# A nanobody against a DUF1825 domain-containing protein

This site on a DUF1825 domain-containing protein poses a mixed chemical problem. Its helices present hydrophobic side chains alongside charged and polar ones, so a binder must cover greasy surface without stranding groups that need water or a hydrogen-bond partner.

Target sequence: MSFFQSELVRGDIQEMIELQQFCFRSAMNFVLLNDERKLDYIDKLELLIEKQKLFHFRIKLSEDPEAKSVLESMKQGIVMLGATPDMTIEEMFDELLEKVVVMRQQLEAKG

Starting nanobody: DVQLVESGGGLVQPGGSLRLSCAASGDTSSIIVIGWYRQAPGKQRELVATISKDGSTDYADSVKGRFTISRDNAKNTVYLQMNSLRPEDTAVYYCNALLLDFGFLFGEYWGQGTLVTVSS

Here is the predicted structure of the unmutated complex.
């Protein structure tokens, strides 16, 4: 059984896809959201980033060739988004979580 | 976006063979895994076989030794060769593509399905 045939792995991926879809729709309509819905979006975005970070650790620890192929794609993707070659994926996720903290503070300050 | 179109389903006698095709079109560069799933009436959809971007394959225990997944990169097409078919292989077979964009955005696309009926 490959890494991606695991019920736990496929379940985690499906949860992340659902959060991604929610966050994308919320971001596209952000100006129209009331404060309660803006806060819900920020909460879901935080959850998504935390799940992606945890999933990355599971990929890193796997010895399955399929998971290793995906890990290489993940490493290459962050470089395409402007990361330096020595920035780790973990550092990128931590920076994204810091941005979520700032977003939450800005919403509460307007409040 | 990615579109997946399955073909090759049909009616076959037990012990027979079929080859399913999954043609992928659109922005396929982000696909990291293509898989075949099946869903029999009244049952949950189950994974049958996968093929990764680097060509690694894997199979559900129920089909090992009978089914073979393969890929023709020139045609952007993945195949499922199904041999020694049994009545319990009767199902709608779906192609699924798992995508990874920008190192962290997963996507998933499904085909419409192709019916395989194994009956005497």
């Amino acid at each position: 059984m490959s890494f991606f045939q695991s019920e736990l792995v496929r379940g985690d991926i499906q949860e992340m896809i659902e959060l991604q879809q929610f966050c994308f729709r919320s971001a596209m309509n952000f100006v129209l959201l009331n404060d309660e819905r803006k806060l819900d979006y920020i909460d879901k975005l935080e959850l998504l980033i935390e799940k992606q970070k945890l999933f990355h650790f599971r990929i890193k620890l796997s010895e399955d060739p399929e998971a290793k192929s995906v890990l290489e794609s993940m490493k290459q993707g962050i470089v395409m988004l402007g990361a330096t070659p020595d920035m780790t994926i973990e550092e990128m996720f931590d920076e994204l979580l810091e941005k979520v903290v700032v977003m939450r503070q800005q919403l509460e300050a307007k409040g | 976006d990615v579109q997946l179109v399955e073909s090759g389903g049909g009616l076959v006698q037990p012990g027979g063979s079929l080859r399913l095709s999954c043609a992928a079109s659109g922005d396929t560069s982000s696909i990291i895994v293509i898989g075949w799933y099946r869903q029999a009436p009244g049952k949950q959809r189950e994974l049958v076989a996968t093929i990764s971007k680097d060509g690694s394959t894997d199979y559900a225990d129920s089909v090992k030794g009978r089914f073979t997944i393969s890929r023709d990169n020139a045609k952007n097409t993945v195949y499922l060769q199904m041999n020694s078919l049994r009545p319990e292989d009767t199902a709608v077979y779906y192609c699924n593509a798992l995508l990874l964009d920008f190192g962290f955005l997963f996507g998933e696309y499904w085909g419409q399905g192709t019916l395989v009926t194994v009956s005497s």

Residues are numbered sequentially along each chain, not by an antibody scheme. All structures and binding outcomes here are computed, and none is measured experimentally. Each mutant is built on and compared with the template, the best design so far. Mutations are always in the binder.

## CDR2 and CDR3 contacts

The binder is changed by S52F and L100I. What follows for predicted binding is essentially no net effect. In CDR2, S52 only grazes target E66, whereas F52 packs against target S2, F4 and E66. In CDR3, I100 keeps little of the leucine's contact with target V70. Binder Y37 gains a hydrogen bond to target Q5, while binder V33 loses target F4. Gains and losses may cancel, and the template stays.

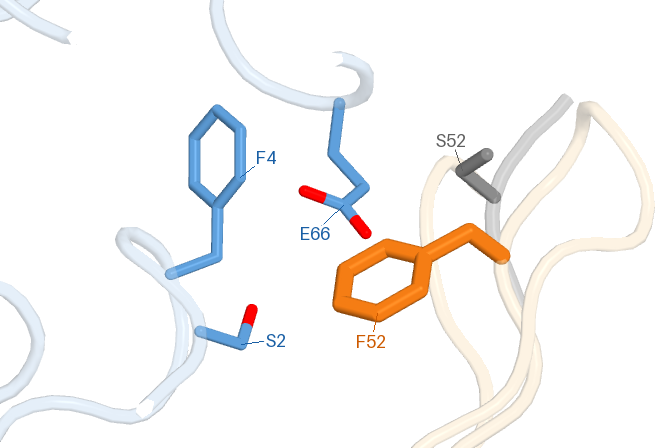
S52F beside target S2, F4 and E66, with the old side chain gray, the new one orange and target residues blue. The close-ups each come from a single predicted structure, whose polar contacts are dashed; the text goes by what most predictions agree on, which may be fewer bonds.

The F104L mutant looks like a step backward in the prediction. In CDR3, F104 packs on target L81 and hydrogen-bonds through its backbone to target Q52. The mutant has no reliable pose, but leucine may lack the broad face needed here.

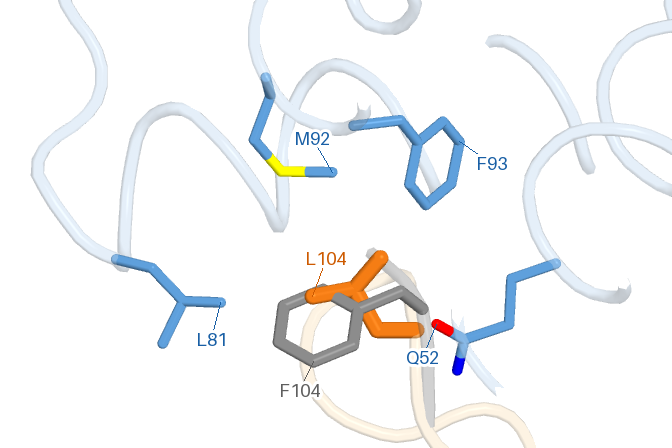
F104L with target Q52, L81, M92 and F93.

As a variant of the template, F106Y with E108F is a weaker predicted binder. F106 lies against target I13, M16, I17 and F55, with a backbone hydrogen bond to Q20, and E108 forms a salt bridge with target R10. The model cannot place the mutant confidently. Either a hydroxyl in that greasy patch or the lost charge pair could be responsible.

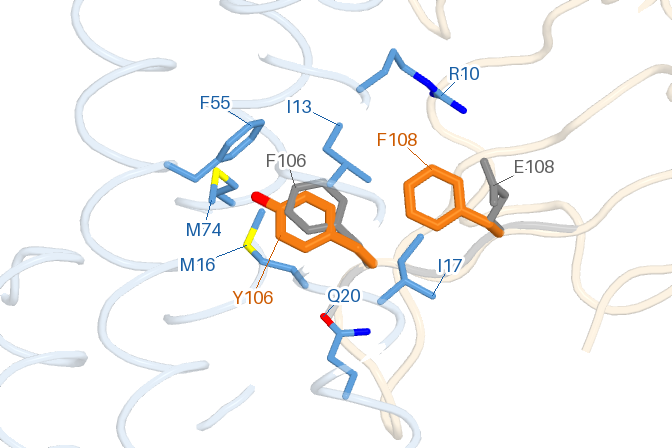
F106Y and E108F laid onto the earlier pose, with target R10, I13, M16, I17 and F55.

Entry for the G107R variant. Predicted verdict: a greatly improved binder. Glycine and arginine alike only brush target I17, and binder F104 loses its packing on target L81, so the contacts do not explain the gain. G107R enters the template.

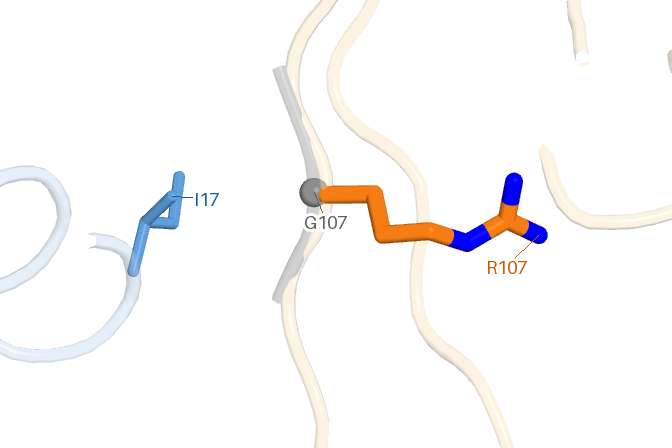
G107R with target I17.

## Around target V70 and I17

When I32Y is introduced, the modelled complex is much weaker. I32, in CDR1, packs on target V70. The mutant's placement is uncertain, though a long, rigid tyrosine may not fit where isoleucine does.

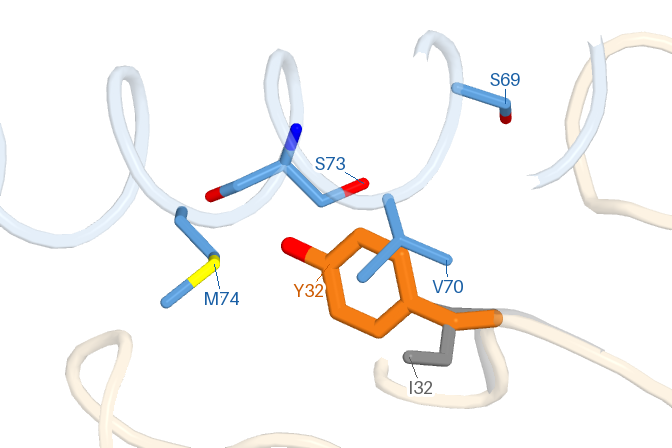
I32Y laid onto the earlier pose, with target S69, V70, S73 and M74.

Relative to the template, R107V seems to strongly disfavor complex formation in the model. R107 has only marginal contact with target I17, and valine yields no dependable pose. Since glycine also fares worse, arginine's charge or its influence on loop shape may matter.

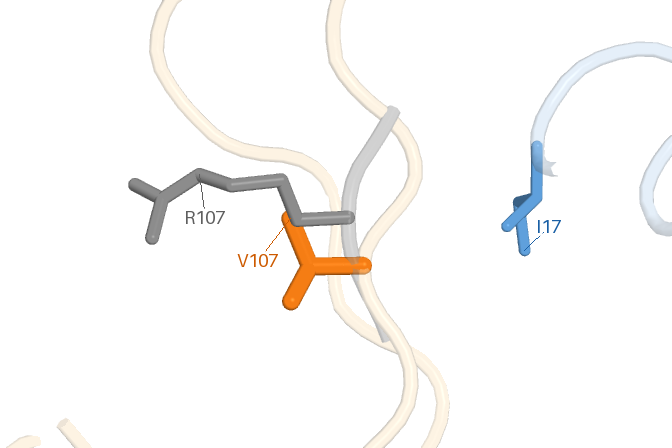
R107V with target I17.

## Near target E66 and along CDR3

The binder is changed by S52D. What follows for predicted binding is severe impairment. In this template, S52 packs against and hydrogen-bonds to target E66. Aspartate bonds to target S2 instead and brings its negative charge close to target D64 and E66. Repulsion probably outweighs the new packing by binder T50 and D58 on target Q5 and by binder K53 on E66.

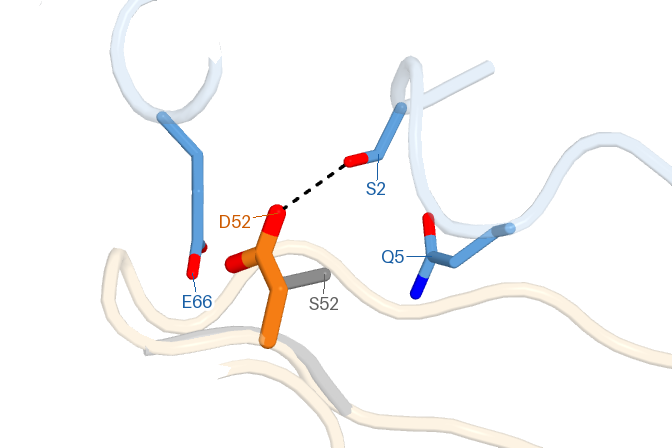
S52D with target S2, Q5 and E66, the old binder laid onto the new pose.

The F106I, E108L mutant looks like a long step backward in the prediction. It replaces the ring lying on target I13, M16, I17 and F55, along with a glutamate that now packs on I17. No trustworthy pose results. Hydrophobicity alone seems insufficient here, although the two mutations cannot be judged separately.

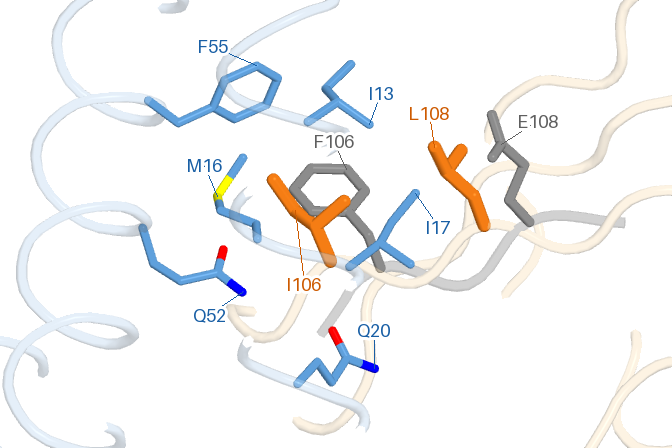
F106I and E108L with target I13, M16, I17, Q20 and F55.

As a variant of the template, G103Y is a far weaker predicted binder. G103 lightly touches target S73, M74, G77 and I78. The tyrosine mutant cannot be positioned with confidence, but its hydroxyl may be poorly suited to this largely nonpolar stretch.

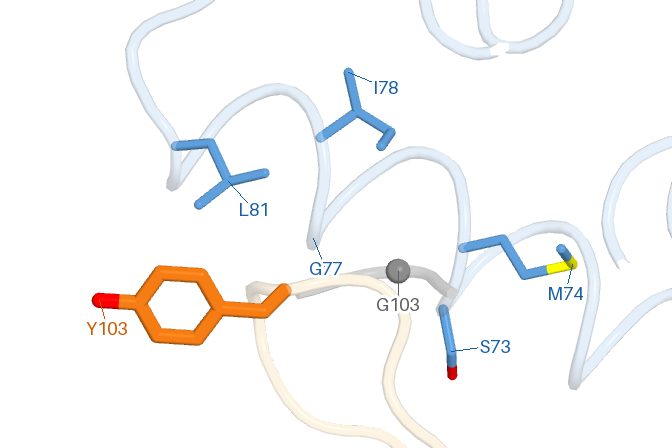
G103Y laid onto the earlier pose, with target S73, M74, G77, I78 and L81.

Entry for the G103D variant. Predicted verdict: an impaired binder. Aspartate gives up glycine's light contacts and only skims target L81, while binder F104 picks up target I89. A carboxylate near hydrophobic residues probably pays for shedding water and gets little in return.

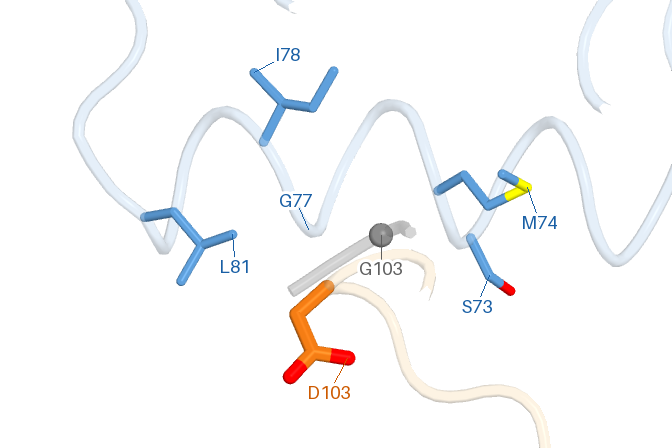
G103D with target S73, M74, G77, I78 and L81.

## The CDR2 turn

When K53F is introduced, the modelled complex is much weaker. K53 has only glancing contact with target S69 and S73, whereas phenylalanine packs on target E66 and S69. The added packing is against polar residues, and removing a positive charge near an acidic surface may cost more than the ring supplies.

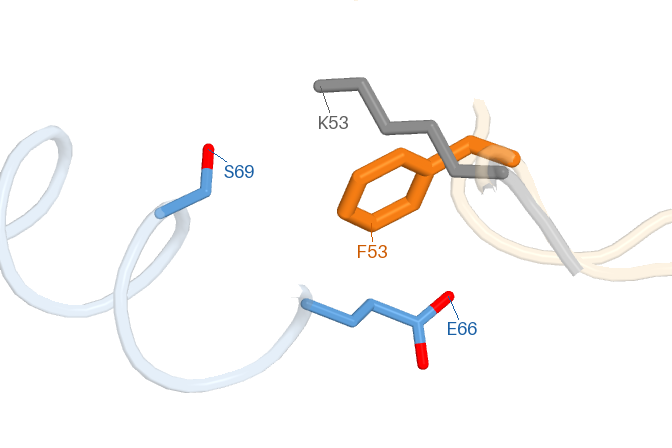
K53F with target E66 and S69, the old binder laid onto the new pose.

Relative to the template, D54G seems to favor complex formation in the model. D54 packs on target S69, while G54 makes a backbone hydrogen bond to target E66. Binder S56 gains hydrogen bonds to the backbone of target M1 and S2, and binder V33 packs on target Q5. Shedding a negative charge and freeing the backbone plausibly lets CDR2 settle against the target. D54G joins the template.

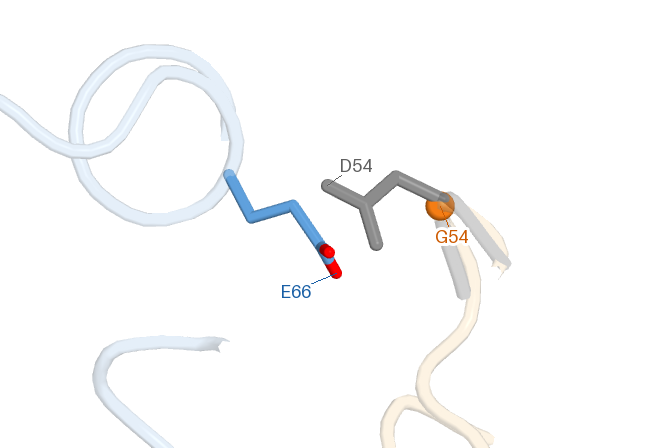
D54G with target E66, the old binder laid onto the new pose.

## The CDR3 tip and binder position 52

The binder is changed by G103F and F104Y. What follows for predicted binding is enhancement. G103 only grazes target I59, V70 and M74, but F103 packs on target I78, L81 and M92. Y104 keeps the phenylalanine's packing on target Q52, M74 and F93, adds F55 and H56, and hydrogen-bonds to H56. It gives up M92 and the backbone bond to Q52. Binder L100 and F102 also gain target M74, and binder L105 gains target Q20.

Neither mutation can take the credit alone, and both are carried forward. Position 103 can evidently hold a ring, so the earlier G103Y result may reflect its hydroxyl or its different neighbors.

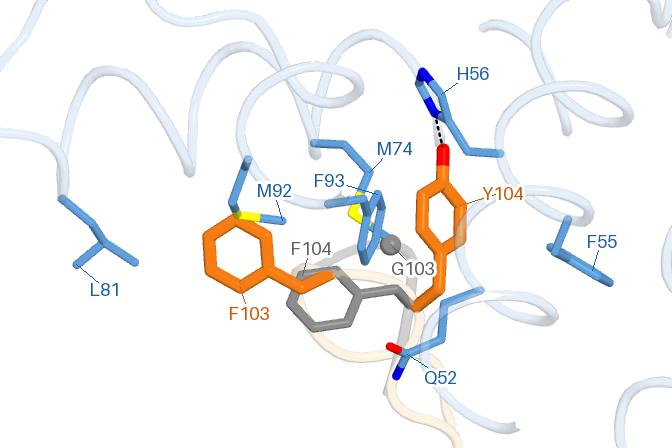
G103F and F104Y with target Q52, F55, H56, M74, L81, M92 and F93.

The Y104H, L105Q mutant looks like a major setback in the prediction. H104 leaves target Q52, F55, H56 and F93 to pack on M74, I78, I89 and M92, bonding to the M74 backbone. Q105 packs on target Q20 as leucine does. Binder F102 trades target M74 for M80, and binder L100 loses target F4 and V70. Together, these more polar side chains appear to unseat the loop.

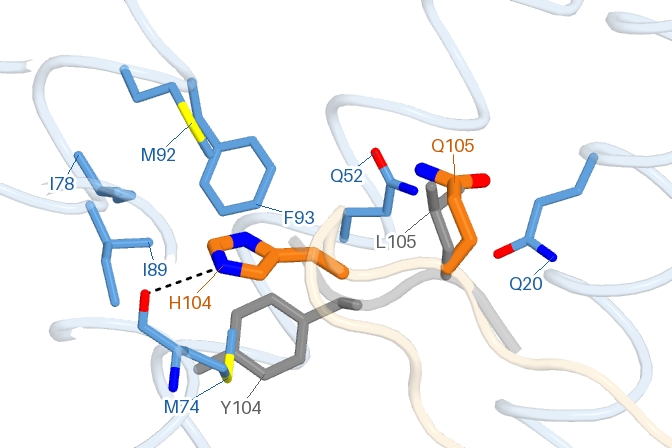
Y104H and L105Q with target Q20, Q52, M74, I78, I89, M92 and F93.

As a variant of the template, Y104M is a weaker predicted binder. Methionine retains packing on target Q52, F55, H56 and M74, adds I59 and restores the backbone bond to Q52. However, it loses F93 and the hydrogen bond to H56, and binder L100 loses target M74. As with leucine, a side chain without a ring seems a poor substitute.

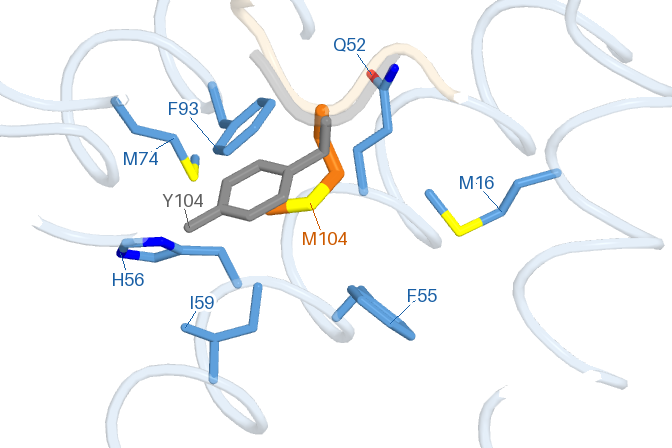
Y104M with target Q52, F55, H56, I59, M74 and F93.

Entry for the S52Y variant. Predicted verdict: a badly impaired binder. Tyrosine exchanges serine's hydrogen bond to target E66 for packing on target S2, F4, Q5 and E66. Binder V33 loses target F4, and the hydrogen bonds from binder Y37 to target R10 and from binder S56 to the target M1 backbone disappear. Phenylalanine was tolerated alongside L100I, but that earlier template had no S52–E66 bond to lose.

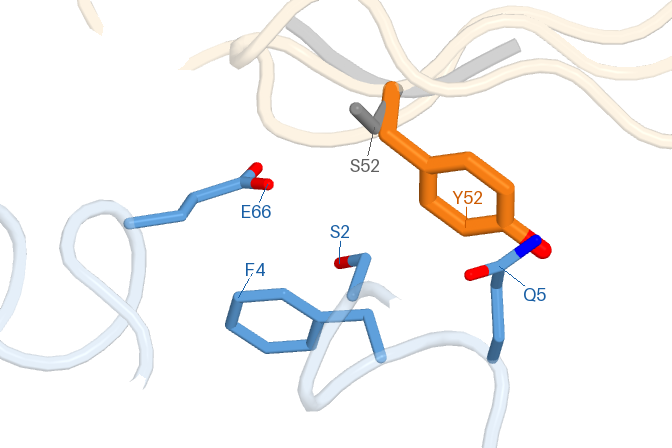
S52Y with target S2, F4, Q5 and E66.

## What the target wants

The best design carries D54G, G103F, F104Y and G107R. It is predicted to bind far better than the starting nanobody, with a confidently modelled interface.

Final sequence: DVQLVESGGGLVQPGGSLRLSCAASGDTSSIIVIGWYRQAPGKQRELVATISKGGSTDYADSVKGRFTISRDNAKNTVYLQMNSLRPEDTAVYYCNALLLDFFYLFREYWGQGTLVTVSS

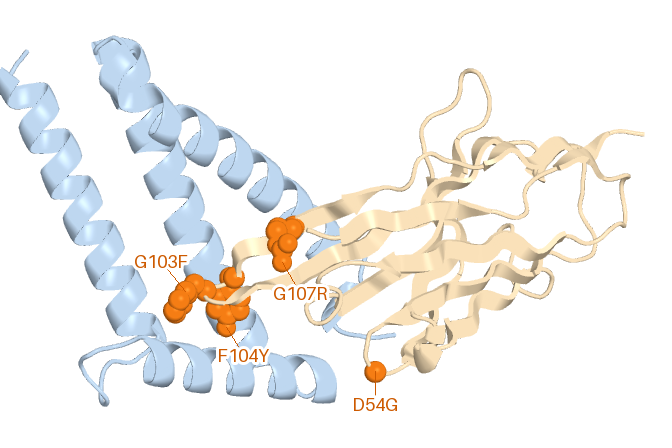
The final complex, with the target pale blue, the binder pale orange and side chains that differ from the start as orange spheres.

The predictions favor a hydrophobic, aromatic CDR3. Binder F103 covers target I78, L81 and M92, and binder F106 covers target I13, M16, I17 and F55. Position 104 favors a six-membered ring, with tyrosine also able to bond to target H56. Binder L98, L100, F102 and L105 extend the packing, and arginine is preferred at 107 for reasons the contacts leave open.

At the polar edge, the predictions favor small residues. Binder S52 and G54 hydrogen-bond to target E66, while binder T50 and S56 engage the target's N-terminal residues. Nearby, binder I32 and V33 cover target F4, and binder Y37 bonds to target R10.

The predictions argue against acidic side chains at 52, 54 and 103, tyrosine at 32 or 52, phenylalanine in place of K53, and aliphatic substitutes at 104. Tyrosine alone at 103 and the paired replacements of F106 and E108 also fare poorly. Extra packing appears to help where it meets hydrophobic surface and leaves the surrounding contacts intact.